User: The target is an antitoxin SocA-like Panacea domain-containing protein from Leptospirillum: MGTRTLDPTVEPIRFPFNERKALAADTHLLAVSDGGMAYMRLLKLLYLSGRAALLEYGCLITGDRYIAMKLGPVLSNVYDRIKEGEWGGRIRTIKYDARLIGPELTGPLSEAGVNLLDEVSRFCQTYDHWNLSDLTHELPEWGETPRNQDIPVERILDTLRKSSKEIKETAEEARDETFFEEVFSDS

The starting minibinder is: MEELRALIRLLSPRGVRRMLLLEPNGKAVSEIFSKARKFFLKVEREAKEKGELSPEVLEAIKEIKKLQVEAAKRINEHYEGIDAFKVLEQN

A model of the two together, with the target as the first chain:
């Protein structure tokens, strides 16, 4: 385990799952991929997009917990929604394939978020889910995390070569989001 | 104190950049400025009840107001069709 970025006295960095943003991201990736793909491929594209968001913006597009599964990292809540078989009247999962069955959900994502999804989708367009699994196995944060446990956001930031100062800034900003919701959000 | 530091971070170039990812541009602009306004109203109410603000709080308020102007300028540079100064004025 990487111990340099995991101080047990410091609360983990959290980006809460946002279901509407997650559904929007999934339907967008399916829409630009001819309406369907293996759901493990979809999960890897989402992971890589979130990783790019951490690198470029210091936060996640959709939130979620990342789990270090055998075939690579997965978004915990997105995986659960996919395994339920039908999500929001827009995505149906049959066996190993996720497919659009309704229109793409537009509106919840920022332009920056959609652009990151597009960049990752284009970068990976020749990869199938096996090749993406192999790619994510090369990521140090996956290898350093025990199977079926959470990949800490701090570990991802470390493998992206963020300094200790930058990681602390990211932690403060994540706490600010929760703080503002608790203090100023009464509706 | 925690509120002031969080607002300063939100209004910084890094904070504005984060909000541009987190929210669609219309909501991001509104959220950035409404948080500062809610804080100013809270401080104004407390000053009325207690009579005075510490020099540190007064200086932070000045800094936040400067940062709001800079944030509005930066937002206008990134988005067409939105006048962040108008949103700031309305909040």
């Amino acid at each position: 385990m990487g111990t340099r970025t995991l101080d047990p006295t410091v609360e983990p960095i959290r980006f809460p799952f946002n279901e509407r943003k997650a559904l929007a991201a999934d339907t967008h990736l399916l829409a630009v991929s001819d309406g369907g793909m293996a759901y493990m491929r979809l999960l890897k594209l989402l992971y890589l997009s979130g990783r790019a968001a951490l690198l470029e913006y210091g936060c996640l597009i959709t939130g979620d917990r990342y789990i270090a599964m055998k075939l690579g990292p997965v978004l915990s809540n997105v995986y659960d929604r996919i395994k339920e078989g039908e999500w929001g009247g827009r995505i149906r999962t049959i066996k190993y394939d996720a497919r659009l069955i309704g229109p793409e959900l537009t509106g919840p994502l920022s332009e920056a978020g959609v652009n990151l999804l597009d960049e990752v989708s284009r970068f990976c367009q020749t990869y199938d889910h096996w090749n993406l699994s192999d790619l994510t196995h090369e990521l140090p944060e996956w290898g350093e995390t025990p199977r079926n446990q959470d990949i800490p956001v701090e570990r991802i930031l470390d493998t992206l070569r963020k300094s200790s100062k930058e990681i602390k800034e990211t932690a403060e900003e994540a706490r600010d989001e929760t703080f503002f919701e608790e203090v100023f959000s009464d509706s | 104190m925690e509120e002031l530091r969080a607002l300063i971070r939100l209004l910084s170039p890094r904070g504005v950049r984060r909000m541009l990812l987190l929210e669609p541009n219309g909501k991001a602009v509104s959220e950035i400025f409404s948080k500062a306004r809610k804080f100013f109203l809270k401080v104004e109410r407390e000053a009325k009840e207690k009579g005075e603000l510490s020099p540190e709080v007064l200086e932070a308020i000045k800094e936040i107001k400067k940062l709001q102007v800079e944030a509005a300028k930066r937002i206008n540079e990134h988005y067409e069709g939105i006048d962040a100064f108008k949103v700031l004025e309305q909040n």

Where do they meet?

Model: Binder helices 1 and 3 lie against a target helix bearing acidic residues and Phe179, Phe180 and Phe184. Binder helix 2 reaches from target Glu173 toward Tyr57, Cys59 and Ser110. All structures and binding changes here are computed, not measured.

User: What does mutating binder lysine 35 to leucine do?

Model: Lys35, in helix 3, rests against target Phe180. Predicted binding is essentially unchanged. Leucine touches the same ring, suggesting either hydrocarbon chain serves. The starting design remains the running best.

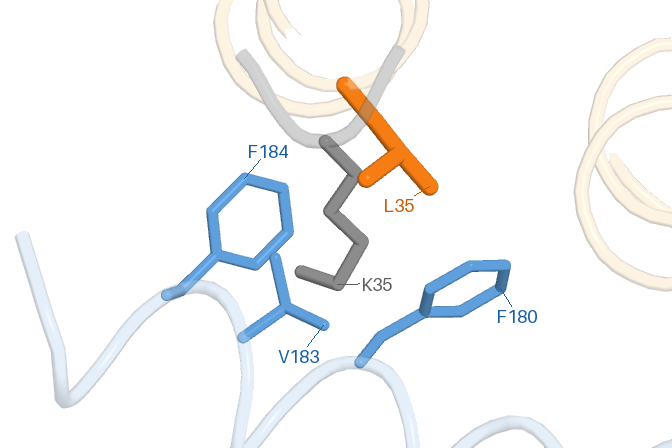
Lysine 35 to leucine, old side chain gray and new orange, with target Phe180, Val183 and Phe184 in blue. The close-ups each come from a single predicted structure, whose polar contacts are dashed; the text follows the consensus of the predictions, so the two can differ.

User: And leucine 20 to tyrosine?

Model: Leu20, in helix 2, hydrogen-bonds through its backbone to target Ser110. The predicted effect is positive, and this mutant becomes the running best. That bond persists and binder Arg9 gains a salt bridge to target Glu172, but no tyrosine side-chain contact explains the gain.

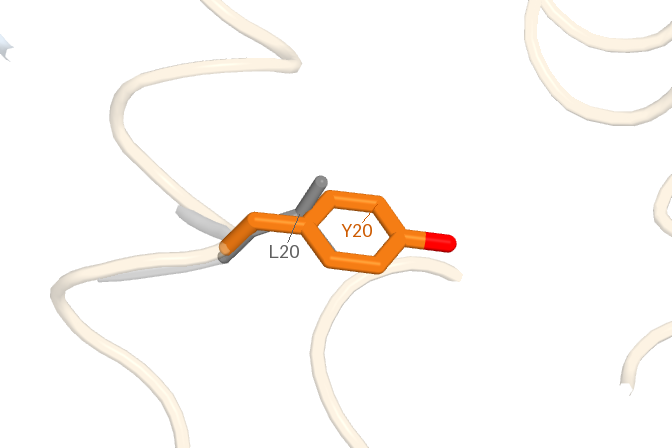
Leucine 20 to tyrosine, with no target residue near enough to draw.

User: Arginine 18 to phenylalanine, with asparagine 25 to aspartate?

Model: Arg18, in helix 2, touches target Cys59 and forms salt bridges with Glu173 and Glu177; loop residue Asn25 contacts target Ser110 and Glu111. The calculation strongly disfavors the pair and yields no reliable pose. Both mutations make the binder more negative near glutamates, so either could be responsible.

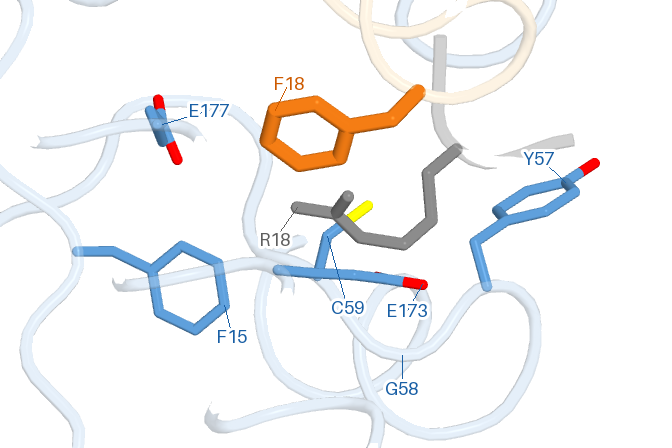
Arginine 18 to phenylalanine beside target Cys59, Glu173 and Glu177.

User: What about arginine 18 to tyrosine?

Model: This replaces the same partner of target Glu173 and Glu177. The mutant is a far poorer predicted binder, with no dependable placement. A neutral ring probably cannot substitute for the positive charge between those carboxylates.

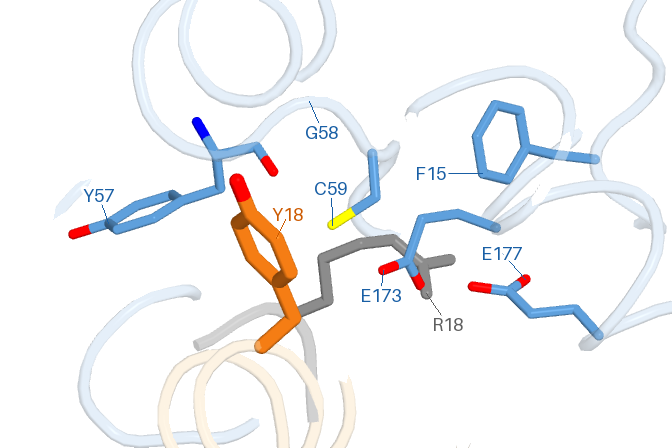
Arginine 18 to tyrosine near target Cys59, Glu173 and Glu177.

User: Arginine 14 to alanine, plus leucine 21 to glutamine?

Model: In helix 2, Arg14 contacts target Glu169, Thr170 and Glu173, while Leu21 nestles against target Tyr57, Cys59 and Ala112. The modelled interface deteriorates sharply, leaving the pose uncertain. A polar amide may suit that hydrophobic pocket poorly, though the two effects cannot be separated.

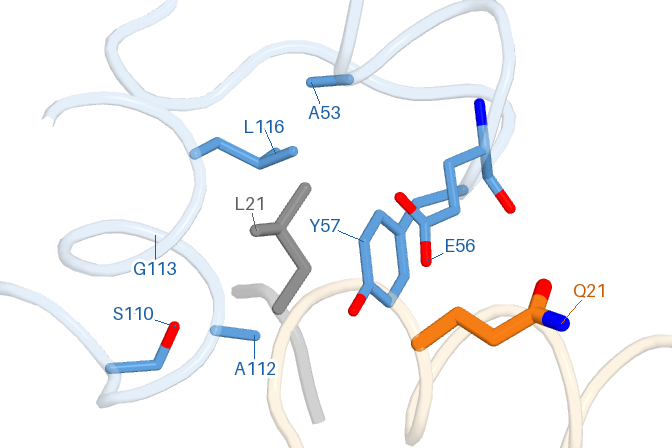
Leucine 21 to glutamine, overlaid on the earlier pose, with target Tyr57, Ala112 and Leu116.

User: Arginine 17 to methionine and arginine 18 to valine?

Model: Arg17 pairs with target Glu56 and leans on Tyr57; Arg18 bridges its two glutamates. The predicted effect is strongly negative. No trustworthy pose emerges, plausibly because helix 2 loses charges that complement the acidic surface.

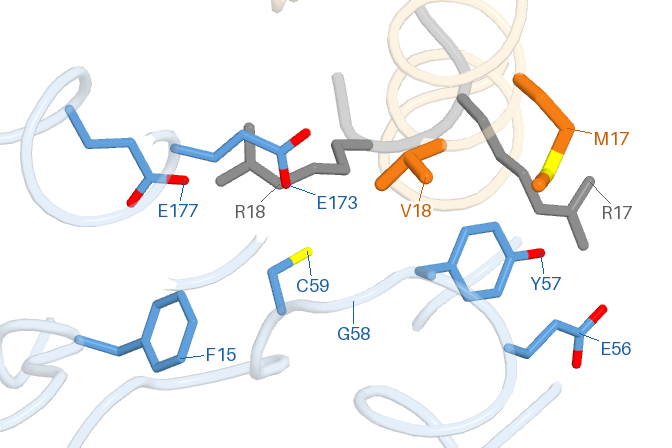
Arginine 17 to methionine and arginine 18 to valine, overlaid on the earlier pose, with target Glu56, Glu173 and Glu177.

User: How does arginine 9 to valine fare?

Model: Arg9, in helix 1, forms salt bridges with target Glu172 and Asp176. The mutation is predicted to destabilize the complex greatly. The binder shifts, valine meets target Phe180, and binder Arg17 leaves target Tyr57. Those bridges may hold the binder in register.

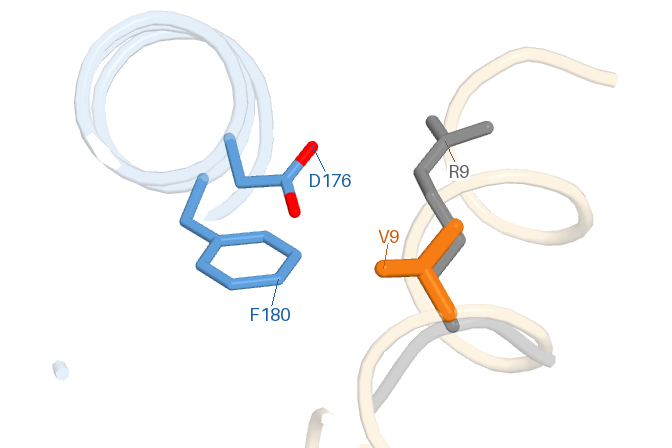
Arginine 9 to valine near target Asp176 and Phe180, with the old binder superimposed on the new pose.

User: Alanine 6 to isoleucine, with asparagine 25 to valine?

Model: Ala6, in helix 1, touches target Asp176 and Phe180; Asn25 hydrogen-bonds to the backbone of target Glu111. This mutant is heavily disfavored by the calculation, its placement unresolved. Crowding by branched isoleucine or loss of the hydrogen bond could explain it.

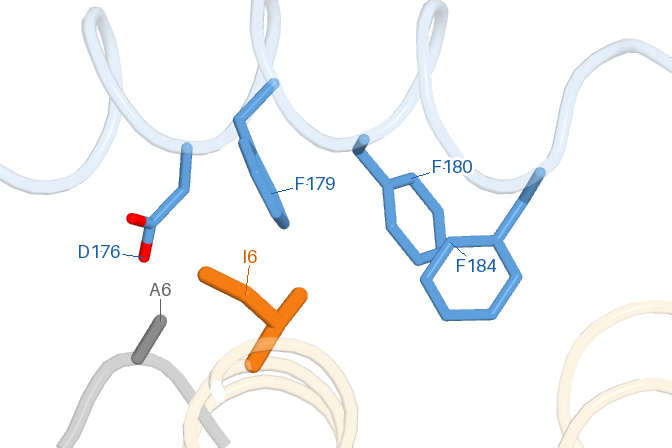
Alanine 6 to isoleucine beside target Asp176, Phe179 and Phe180.

User: And arginine 9 to methionine?

Model: Again the outgoing arginine pairs with target Glu172 and Asp176. The modelled interface deteriorates markedly. In a shifted pose, methionine lies against target Asp176, Phe179 and Phe180. As with valine, hydrophobic contact apparently cannot replace the salt bridges.

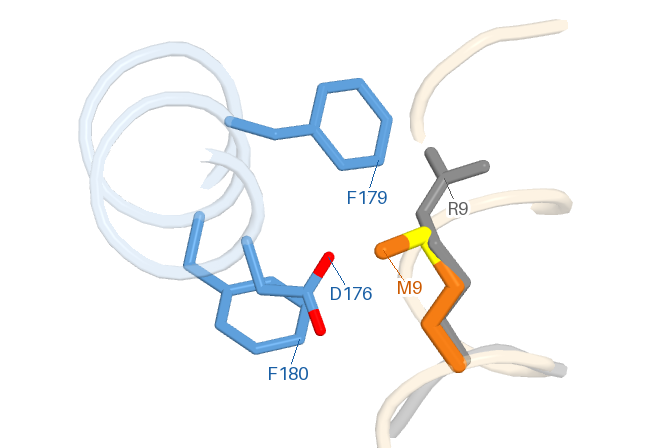
Arginine 9 to methionine near target Asp176, Phe179 and Phe180, with the old binder superimposed on the new pose.

User: Arginine 14 to histidine?

Model: Arg14 pairs with target Glu169 and Glu173 and hydrogen-bonds to Thr170. The modelled interface improves, so His14 joins Tyr20 in the running best. Histidine hydrogen-bonds to target Glu173, while binder Ile32 and Phe39 reach target Phe184 and Phe180, respectively. The shorter residue may let helix 3 settle differently.

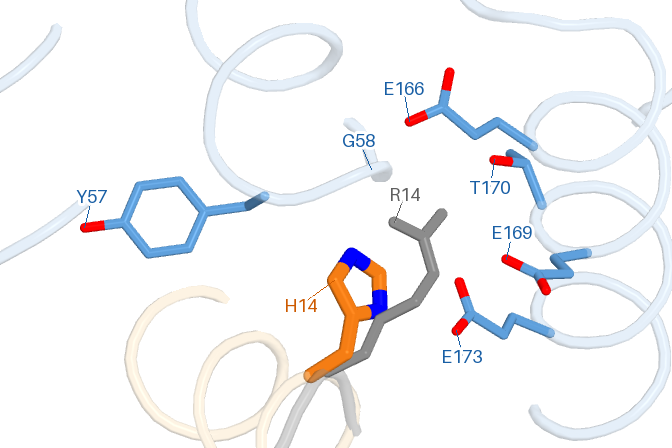
Arginine 14 to histidine beside target Glu169, Thr170 and Glu173.

User: Arginine 18 to tyrosine, together with leucine 22 to arginine?

Model: Arg18 bridges target Glu173 and Glu177; Leu22 touches target Cys59, its backbone bonding to target Lys21. The result is a much poorer predicted binder. Tyr18 hydrogen-bonds to Glu177 and Arg22 forms a salt bridge with it, but Arg22 also approaches the positive Lys21. Repulsion and the lost Glu173 bridge may outweigh the added contacts.

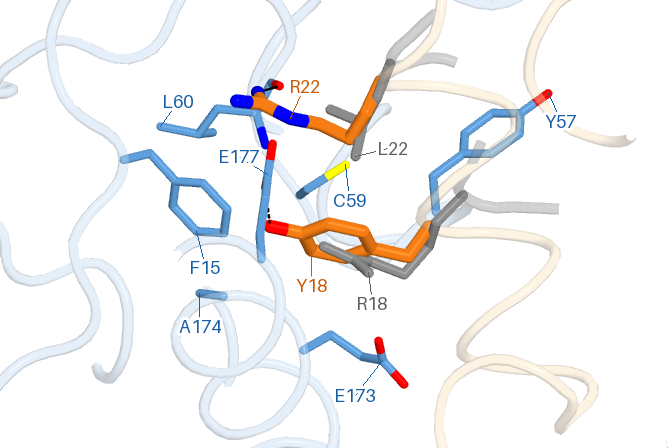
Arginine 18 to tyrosine and leucine 22 to arginine, with target Cys59, Glu173 and Glu177.

User: Arginine 9 to lysine and histidine 14 to tyrosine?

Model: Arg9 engages target Glu172 and Asp176, and His14 target Glu173. The calculation strongly disfavors this mutant and cannot place it reliably. Charge is preserved, so arginine's forked tip may matter, or tyrosine may be too bulky.

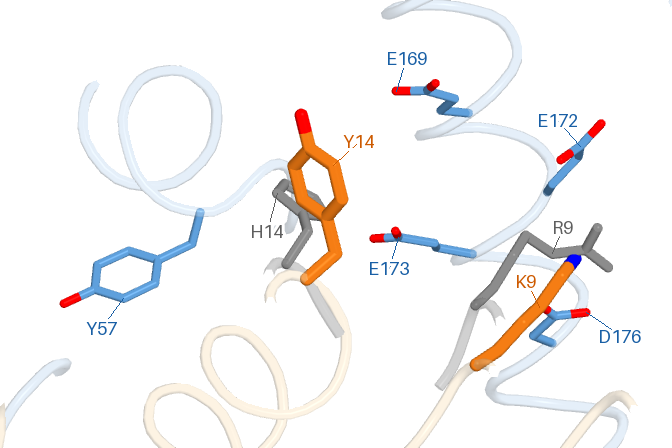
Arginine 9 to lysine and histidine 14 to tyrosine, with target Glu172, Glu173 and Asp176.

User: What about leucine 21 to phenylalanine?

Model: Binder Leu21 sits against target Tyr57, Cys59 and Ala112. The predicted effect is neutral, and leucine stays. The ring also reaches target Ala53, Ile61, Gly113 and Leu116, but binder Tyr20 loses its bond to target Ser110, perhaps offsetting the fuller pocket.

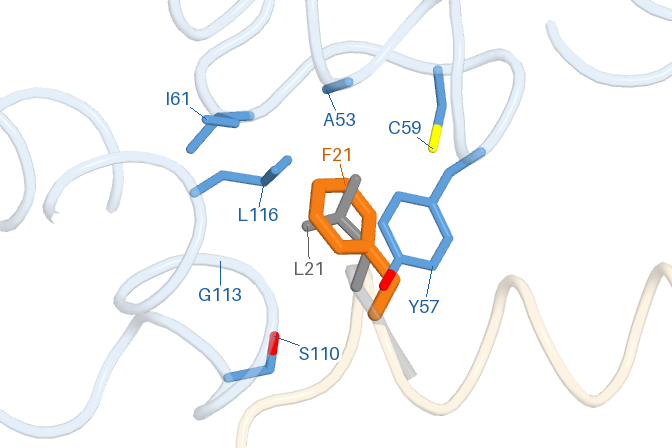
Leucine 21 to phenylalanine among target Ala53, Tyr57, Ile61 and Leu116.

User: Alanine 6 to arginine?

Model: Ala6 now touches target Phe179 and Phe180. The calculation shows no real preference, so the running best stands. Arginine keeps both contacts and adds a salt bridge to target Asp176, possibly worth little because binder Arg9 already pairs there.

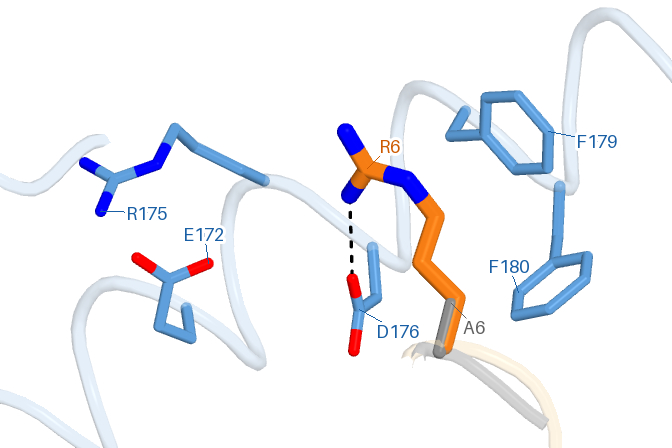
Alanine 6 to arginine beside target Asp176, Phe179 and Phe180.

User: And alanine 6 to arginine with isoleucine 32 to arginine?

Model: Ala6 meets those same rings, and Ile32, in helix 3, touches target Phe184. The pair is predicted to stabilize the complex, and both enter the running best. Each arginine retains the aromatic contacts, with Arg6 bridging to target Asp176 and Arg32 to target Glu177. Since Arg6 alone is neutral, Arg32 probably makes the difference, though it may need Arg6.

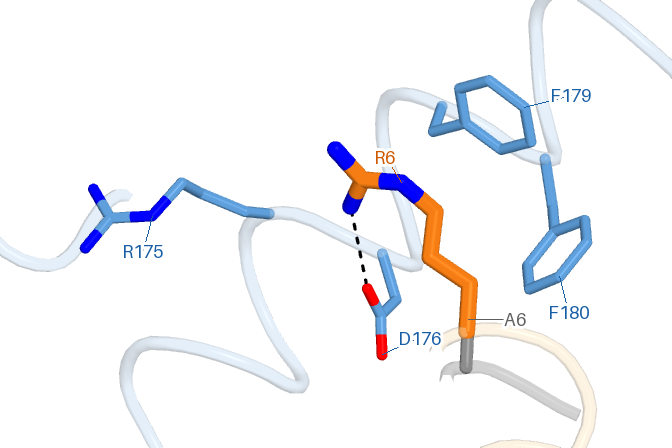
Alanine 6 to arginine near target Arg175, Asp176, Phe179 and Phe180.

User: Histidine 14 to serine?

Model: His14 now only grazes target Glu173. Predicted binding holds level, and histidine is kept. Serine's contact is equally faint, suggesting this position contributes little, although binder Arg18 loses its bridge to target Glu177.

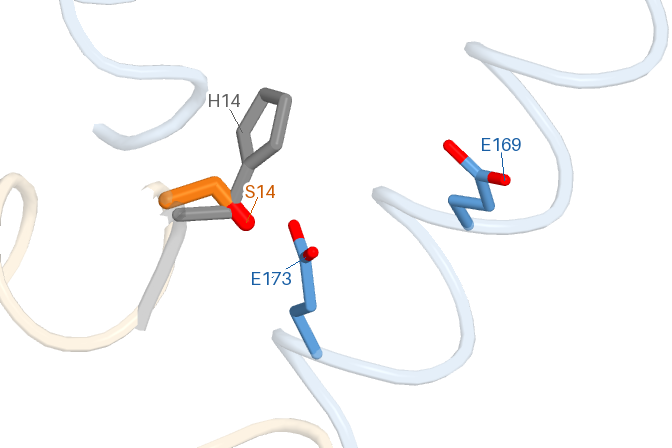
Histidine 14 to serine near target Glu169 and Glu173.

User: Tyrosine 20 to phenylalanine, with leucine 21 to serine?

Model: Both backbones bond to target Ser110, and Leu21 occupies the hydrophobic pocket. The predicted effect is negative. Phe20 merely brushes Ser110, Ser21 keeps target Tyr57 but loses Cys59 and Ala112, and binder Arg17 leaves target Glu56 and Tyr57. An underfilled pocket may loosen helix 2, but neither mutation is isolated.

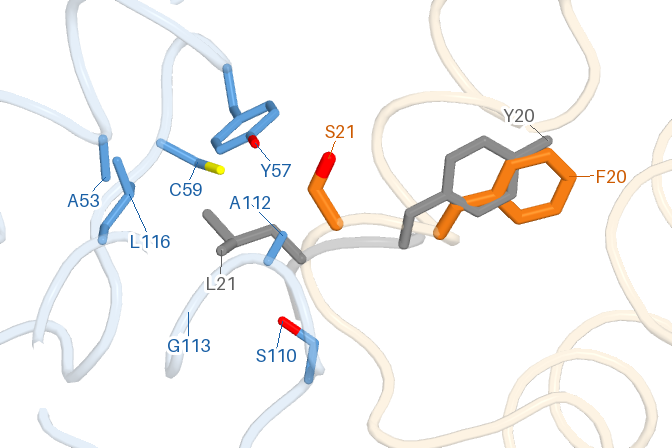
Tyrosine 20 to phenylalanine and leucine 21 to serine, with target Tyr57, Cys59, Ser110 and Ala112.

User: Which design is best overall?

Model: The one carrying Arg6, His14, Tyr20 and Arg32, a far better predicted binder than the start: MEELRRLIRLLSPHGVRRMYLLEPNGKAVSERFSKARKFFLKVEREAKEKGELSPEVLEAIKEIKKLQVEAAKRINEHYEGIDAFKVLEQN

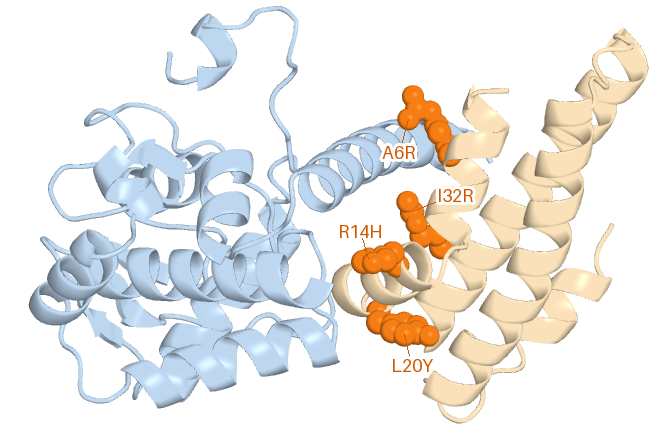
The final complex, target pale blue and binder pale orange, with mutated side chains as orange spheres.

User: What does this target want from a binder?

Model: The predictions favor arginines facing its acidic residues, most clearly at binder positions 9 and 18, with Arg17 also pairing. Together at 6 and 32, arginines reach carboxylates while lying against phenylalanines. Binder Leu7, Leu10 and Phe39 cover target Phe180.

On helix 2, the predictions favor leucine or phenylalanine at 21, tyrosine at 20, and a modest polar residue such as histidine or serine at 14, alongside backbone bonds to target Ser110 and Lys21. They disfavor uncharged replacements at binder positions 9 and 18 and, judging only from double mutants, polar residues at 21 or replacing Asn25.